The target is a fimbrial protein from Morganella morganii, possibly a single domain of it.

Target sequence: MSLPFGTIVKNYFYTADRTPPEPFTIELEGCDTTIGSDAYVTFRGAESIALPGLLVPDNGTLPGLAIGIETPEGKLLALNKTSPVYALSDGTTTLNFQGYVQAEPDAIRDKTLVTGDLSATATFEITYP

Starting nanobody (VHH), numbered sequentially along the chain: QVQLQESGGGLVQPGGSLRLSCAASGTSLSIFPTGWYRQAPGKERELVASIFSSGFTMYAESVEGRFTISRDNVKNTLYLQMNSLKPEDTAMYYCRDNFTDSWGQGTQVTVSS

The predicted pose of the binder on its target:
């Protein structure tokens, strides 16, 4: 899935190291709570070296930025790690998340950020206990 | 189907004001960051202003202090208030919905004496 932050303005990150979080959802179809009432989510993608647990933008788009994925409560869902449990609803279950853009400390210090369109790709895996 | 329809462009003298509107259907402008872009002849399309679902805004340096982006979630409409217009603001202005990666047809703004 693509996280559509649009165009990111570099000068913002010289006053704050991350954006406010933006909500997004994943919808699970065909849920039957008589079979199982819970699910876990794992986000997969390229992990930032400088910002562990954060997603690297697609190749060549915006150096020095990474994307954090959180629960609605603001807890980081690190890449390649299983989320807290989510309760299912019969039929369609909506899983709520939020994402933010964070600048690497070295990119802030060295002023190497560029303004541009942010493109990042993540996959998610749903696991049922 | 997603549709974005800009309006409010026109001819204005330097120092004047215009207010652009972008009415959206088939998508919600409150889900992900959305914004206004512009393209002058012979130039690349550039960001003018964006607004996040939280109400947080970003502006291109060239328009900061003169332009204000806002959104009406009830009407599902994005606005750009443009004050103190300059000849370099002359461009086709587009709204973009980042959630669907959709663009409007654009509205022409021309600033000329």
């Amino acid at each position: 899935m693509s996280l559509p932050f649009g165009t990111i303005v570099k000068n913002y990150f010289y006053t704050a190291d991350r954006t406010p979080p933006e909500p997004f959802t994943i919808e699970l179809e065909g849920c039957d709570t008589t079979i199982g009432s819970d699910a876990y989510v794992t986000f997969r993608g390229a992990e930032s070296i400088a910002l562990p647990g954060l997603l690297v933008p697609d190749n060549g788009t915006l150096p020095g930025l990474a994307i954090g994925i959180e629960t609605p409560e603001g807890k980081l869902l690190a890449l390649n790690k299983t989320s807290p449990v989510y309760a299912l609803s019969d039929g369609t279950t909506t899983l709520n998340f939020q994402g933010y853009v964070q600048a690497e400390p070295d990119a802030i210090r060295d002023k190497t950020l560029v303004t541009g369109d942010l493109s990042a790709t993540a996959t998610f895996e749903i696991t049922y206990p | 189907q997603v549709q974005l329809q800009e309006s409010g462009g026109g001819l204005v003298q330097p120092g004047g004001s215009l207010r652009l509107s972008c009415a959206a259907s088939g998508t919600s402008l409150s889900i992900f960051p959305t914004g206004w872009y512009r393209q002058a002849p012979g130039k690349e399309r550039e960001l003018v202003a964006s607004i996040f679902s939280s109400g947080f805004t970003m502006y291109a340096e060239s328009v900061e202090g003169r332009f204000t982006i806002s959104r009406d979630n009830v009407k599902n409409t994005l606005y750009l208030q443009m004050n103190s217009l300059k000849p370099e603001d002359t461009a086709m202005y587009y709204c973009r919905d980042n959630f669907t990666d959709s663009w409007g047809q654009g509205t022409q703004v021309t600033v000329s004496s």

All structures and binding effects described here were computed rather than measured.

The first step combined F32Y in the nanobody's CDR1 with F52E in CDR2, and predicted affinity decreased. F32 had rested on target P4, and F52 against target T19 and E22. The variant could not be placed reliably on the target. A new carboxylate near E22 may have been repelled, but the two mutations' effects could not be separated, and both were dropped.

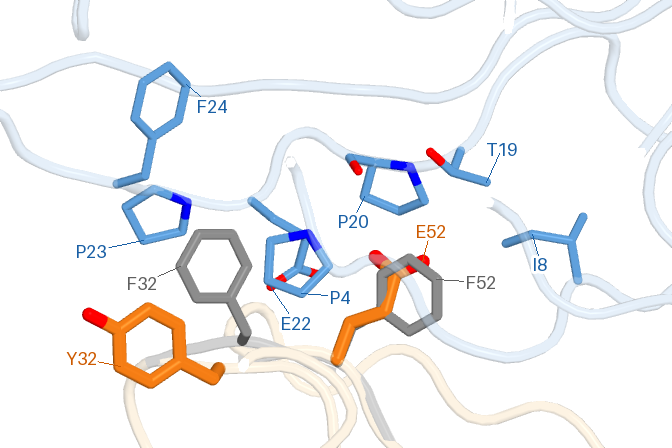
F32Y and F52E laid onto the earlier pose near target P4, T19 and E22, with old side chains gray, new ones orange and target residues blue. These views use one predicted model apiece and draw its polar contacts as dashes; the text follows the consensus of the predictions, so the two can differ.

F52N, tried alone, was predicted to be deleterious. A small amide replaced the ring lying against target T19 and E22, and the binding mode became uncertain. Since asparagine is uncharged, the loss of broad nonpolar surface was the likelier cause.

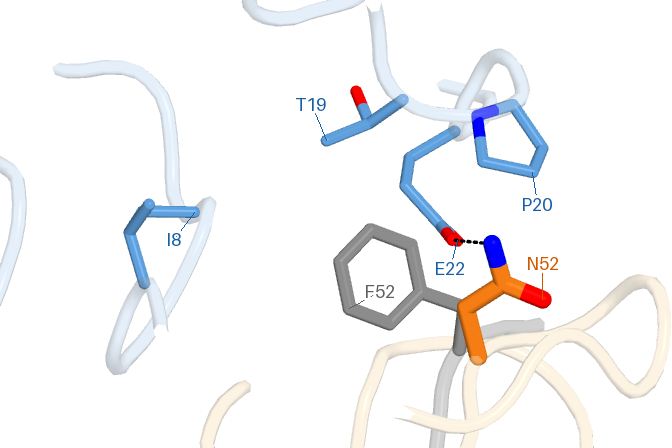
F52N with target I8, T19, P20 and E22.

With I31N in CDR1, computed binding went up. The isoleucine had only grazed target E22 and P23, and the asparagine grazed just P23, so the contacts did not explain the gain. A polar side chain may simply have suited this peripheral spot. The variant became the working design.

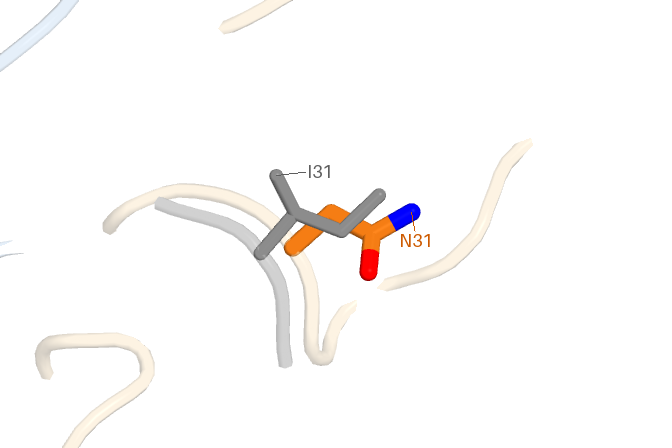
I31N, with no target residue close enough to be drawn.

N98I in CDR3 was predicted to be neutral. N98 had lain against target P4 and G6, whereas isoleucine kept only G6. Binder P33 traded its contact with target E22 for one with G6, and binder S54 gained a hydrogen bond to E22. These shifts apparently balanced out, and N98 was retained.

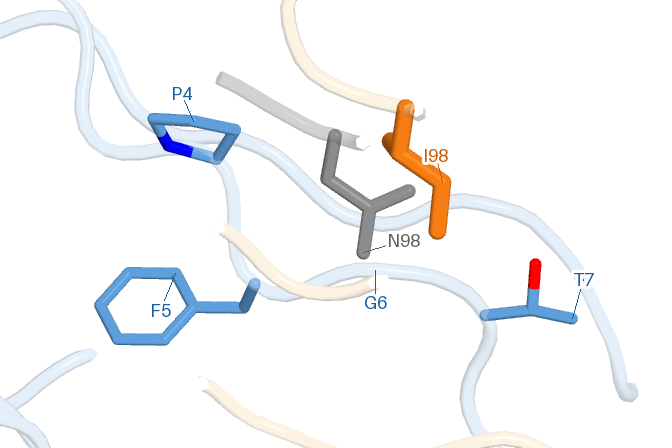
N98I with target P4, F5, G6 and T7.

Predicted affinity decreased sharply with R96N, also in CDR3. The arginine had formed a salt bridge with target D117, which a short, neutral asparagine cannot reproduce. No dependable complex emerged, suggesting that this charge pair was an anchor.

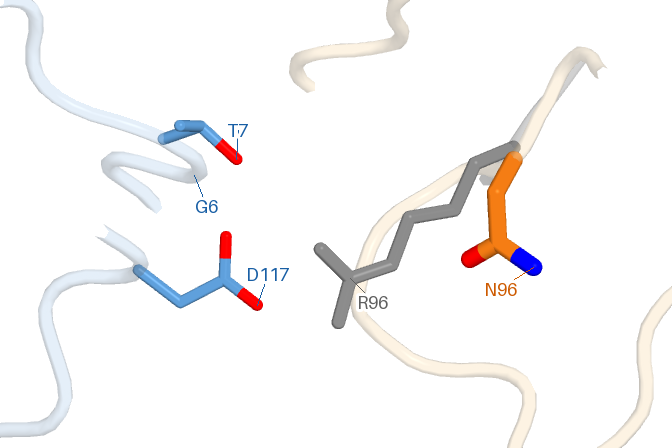
R96N with target G6, T7 and D117.

The F56Y variant, altered in CDR2, was expected to be a much weaker binder. F56 had nestled against target Y12, T19 and P20, and adding a hydroxyl left the pose unresolved. The site may have lacked either room or a hydrogen-bonding partner for that group.

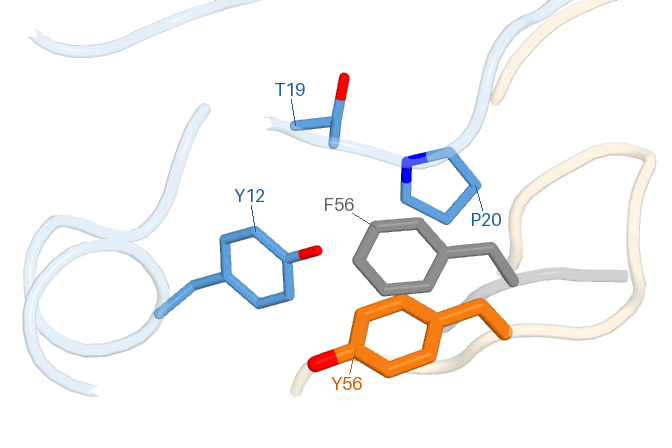
F56Y with target Y12, T19 and P20.

Computed binding went down with M58I. This CDR2 methionine had touched target I8, V9 and Y12, while the variant had no trustworthy pose. Both side chains are hydrophobic, so shape probably mattered: isoleucine is shorter and branches near the backbone, whereas methionine can bend to fit.

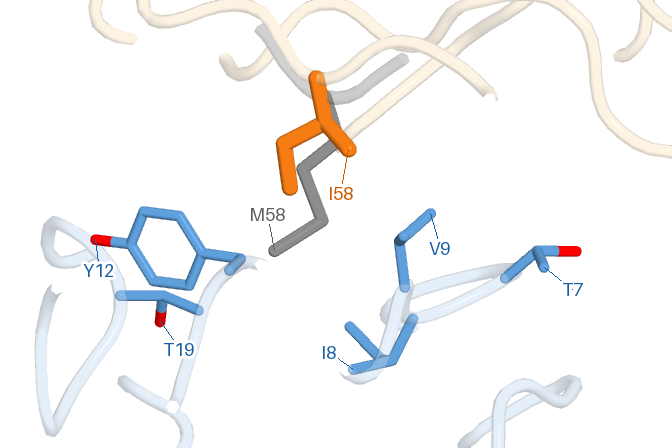
M58I with target I8, V9 and Y12.

The next step paired F52S with Y59I in CDR2 and was predicted to be strongly deleterious. In the working design, F52 contacted target F5 and E22, while Y59 only brushed target V9. The variant's placement was uncertain. Losing the ring at 52 was a plausible cause, given F52N, but Y59I may have contributed.

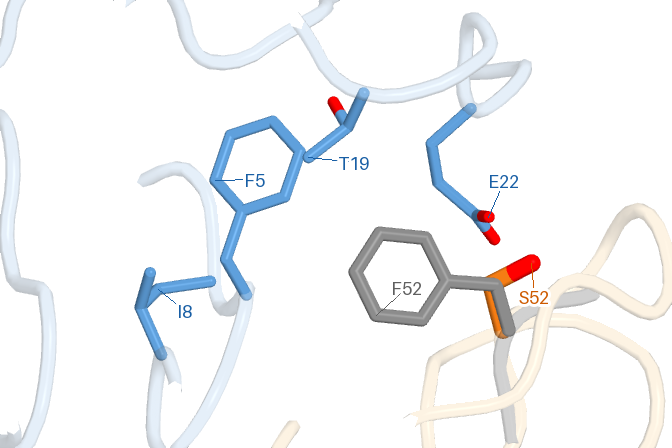
F52S laid onto the earlier pose, with target F5, I8, T19 and E22.

P33D in CDR1 caused a large decrease in predicted affinity. The proline had sat against target F5 and E22, and with aspartate no convincing complex was found. A negative charge probably fitted poorly between an aromatic residue and another acid.

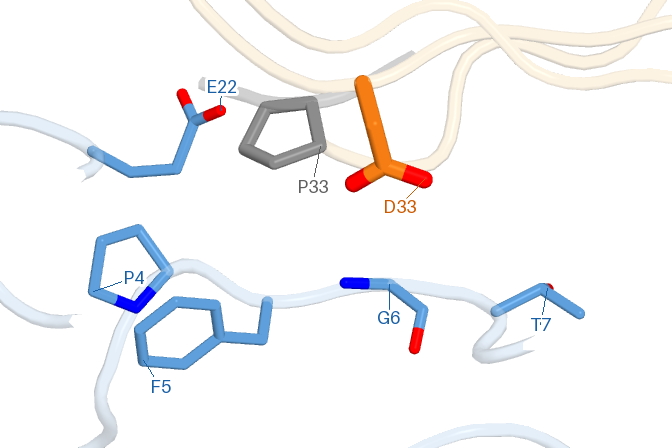
P33D with target P4, F5, G6 and E22.

With S54D in CDR2, computed binding also went down steeply. The serine had made only glancing contact with target P21 and E22, yet the variant lacked a reliable pose. Repulsion from E22 was possible, though such light contacts did not establish a cause. The working design still differed from the start only by I31N.

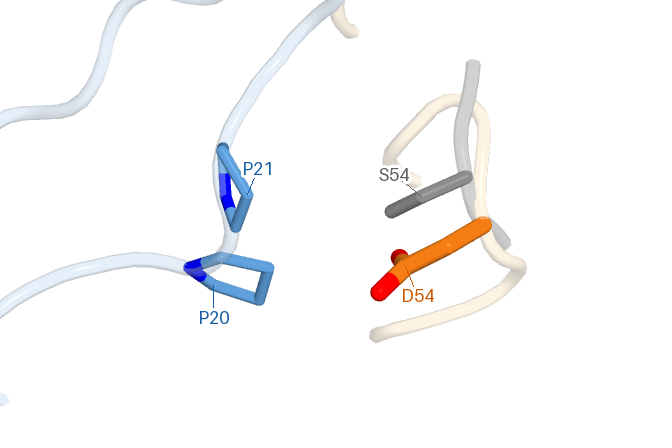
S54D with target P20 and P21.

The F32W variant was expected to be a stronger binder. Where phenylalanine had rested only on target P4, tryptophan spread across L3, P4, F5, E22, P23 and F24 and hydrogen-bonded to the P4 backbone. Binder Y37 and N98 gained hydrogen bonds to the backbone of target T7 and F5, respectively, although binder F56 lost touch with target T19. The larger indole seemed to bridge two stretches of the target while also supplying a polar NH. The mutation was kept.

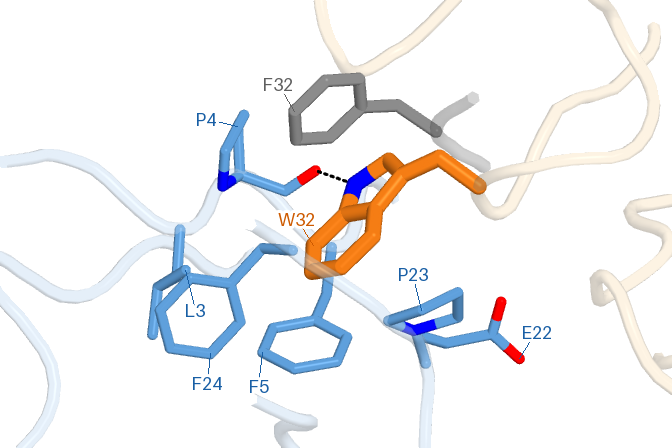
F32W with target L3, P4, F5, E22, P23 and F24.

Next door, P33V was predicted to be beneficial. Proline had been leaning on target E22; valine instead lay against target F5 and made a backbone hydrogen bond to E22, while binder N98 lost contact with target G6. Unlike proline, valine has a backbone NH to donate, and its compact, nonpolar side chain probably suited F5. V33 joined the working design.

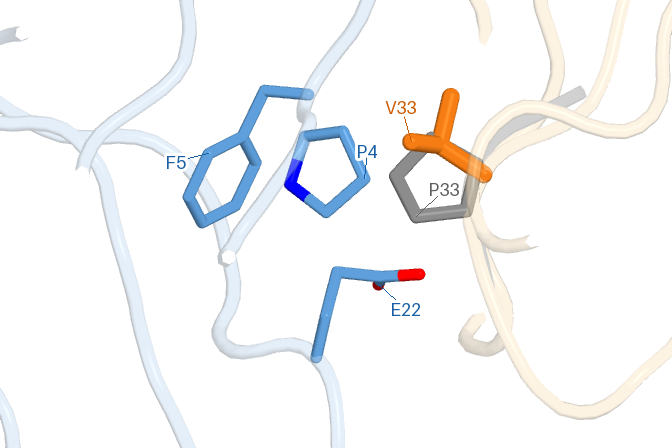
P33V with target P4, F5 and E22.

The reversion W32F made computed binding go down markedly. Phenylalanine still reached target P4, F5 and E22, but gave up L3, P23, F24 and the hydrogen bond to the P4 backbone. Binder V33 also lost its backbone bond to E22. New hydrogen bonds from binder E61 to target N11 and from binder N98 to the P4 backbone evidently did not compensate, so W32 stayed.

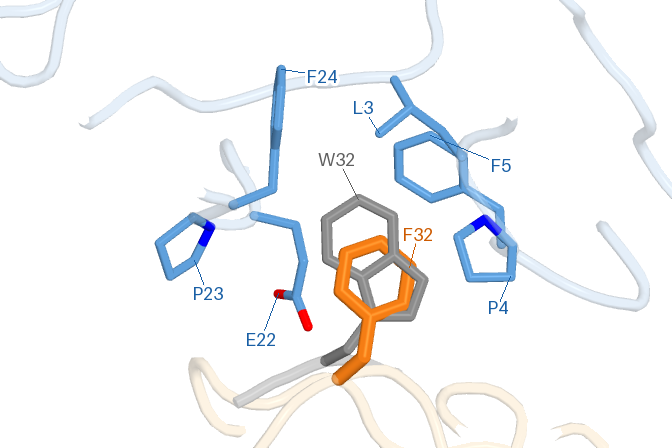
W32F with target L3, P4, F5, E22, P23 and F24.

V33Q was expected to give a far weaker binder. Glutamine kept the backbone bond to target E22 but replaced the nonpolar contact with target F5 by a hydrogen bond to its backbone. Binder N98 regained contact with target G6 but lost its own bond to the F5 backbone, and binder Y37 lost its bond to the target T7 backbone. The longer, polar side chain appeared to disrupt its neighbors, and valine was retained.

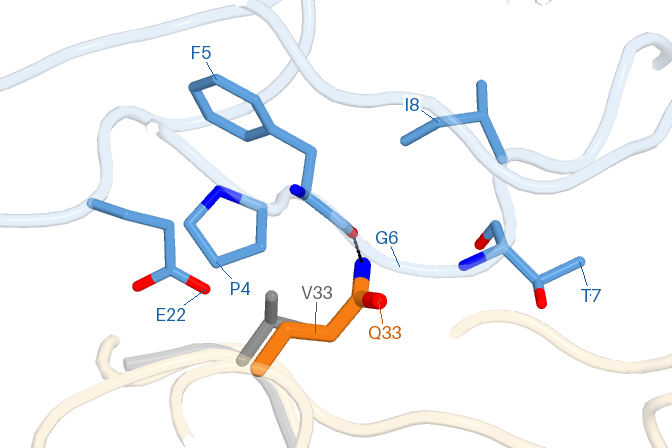
V33Q with target F5, G6, T7 and E22.

Predicted affinity increased when T34N in CDR1 was combined with Y59F in CDR2. Position 34 had no persistent target contact before or after, and either ring at 59 only skimmed target V9. Binder V33 gained a side-chain contact with target E22, hinting at an indirect adjustment. Neither mutation could be credited alone, and both were carried forward.

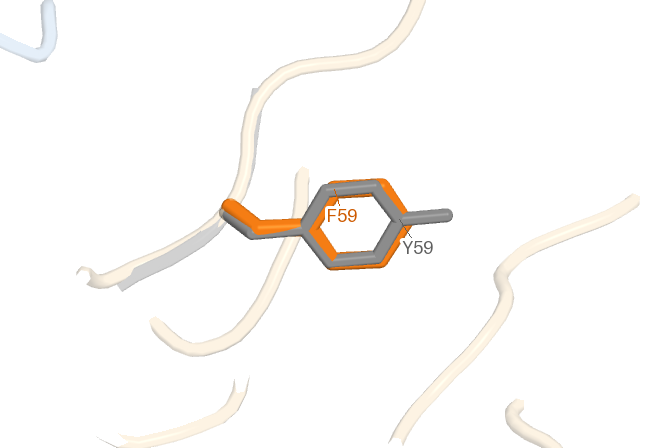
Y59F, with no target residue close enough to be drawn.

S54G was predicted to be highly deleterious. Serine had lightly touched target P20 and E22, and glycine remained marginally in contact with E22, too small a change to explain the result. Since aspartate had also fared badly, serine may have helped to hold the shape of CDR2, and it was left in place.

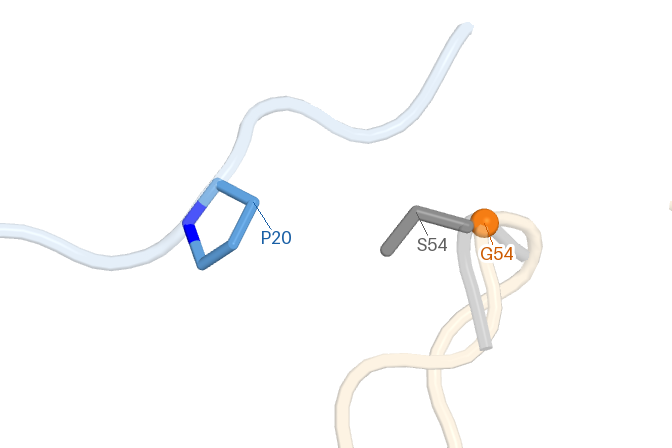
S54G with target P20.

L29F in CDR1 left computed binding essentially unchanged. Neither leucine nor phenylalanine engaged the target consistently, so the added ring apparently had nothing to act on. It was not adopted.

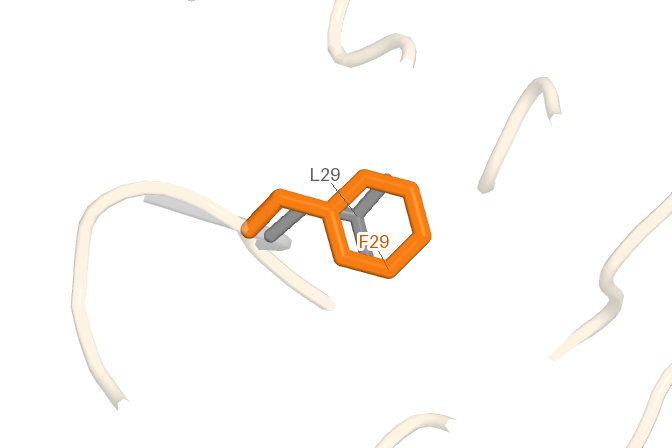
L29F, with no target residue close enough to be drawn.

The best design carried I31N, F32W, P33V, T34N and Y59F. It had a confidently modelled interface and was expected to be a much stronger binder than the starting nanobody.

Final sequence: QVQLQESGGGLVQPGGSLRLSCAASGTSLSNWVNGWYRQAPGKERELVASIFSSGFTMFAESVEGRFTISRDNVKNTLYLQMNSLKPEDTAMYYCRDNFTDSWGQGTQVTVSS

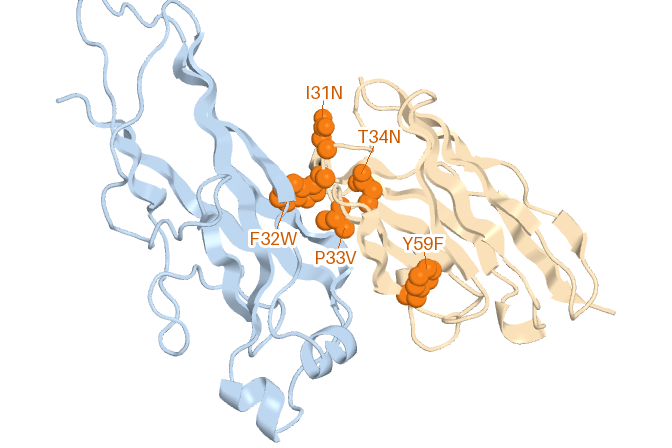
The final complex, with the target pale blue, the binder pale orange and side chains that differ from the start as orange spheres.

For this target, the predictions favored tryptophan at binder position 32, spanning target L3–F5 and E22–F24, beside a compact, nonpolar valine at 33 with its backbone free to bond to target E22. In CDR2 they favored phenylalanine at 52 against target T19 and E22, phenylalanine at 56 against Y12 and P20, flexible methionine at 58 against V9 and Y12, and serine at 54. In CDR3, they favored a long, positive side chain at 96 to pair with target D117.

Binder N98 bonded to the target F5 backbone, although isoleucine had been tolerated there earlier. The remaining contacts came from binder positions that were never varied: Y37 and L47 on target T7, S53 hydrogen-bonded to target E22, and F99 on target P4. Away from the main contacts, the predictions preferred N31 and the pairing of N34 with F59, for less clear reasons.

The changes to avoid, by these predictions, were acidic residues near target E22, small polar replacements at binder 52 or 96, a smaller ring at 32, glutamine at 33, glycine at 54, an added hydroxyl at 56 and isoleucine at 58.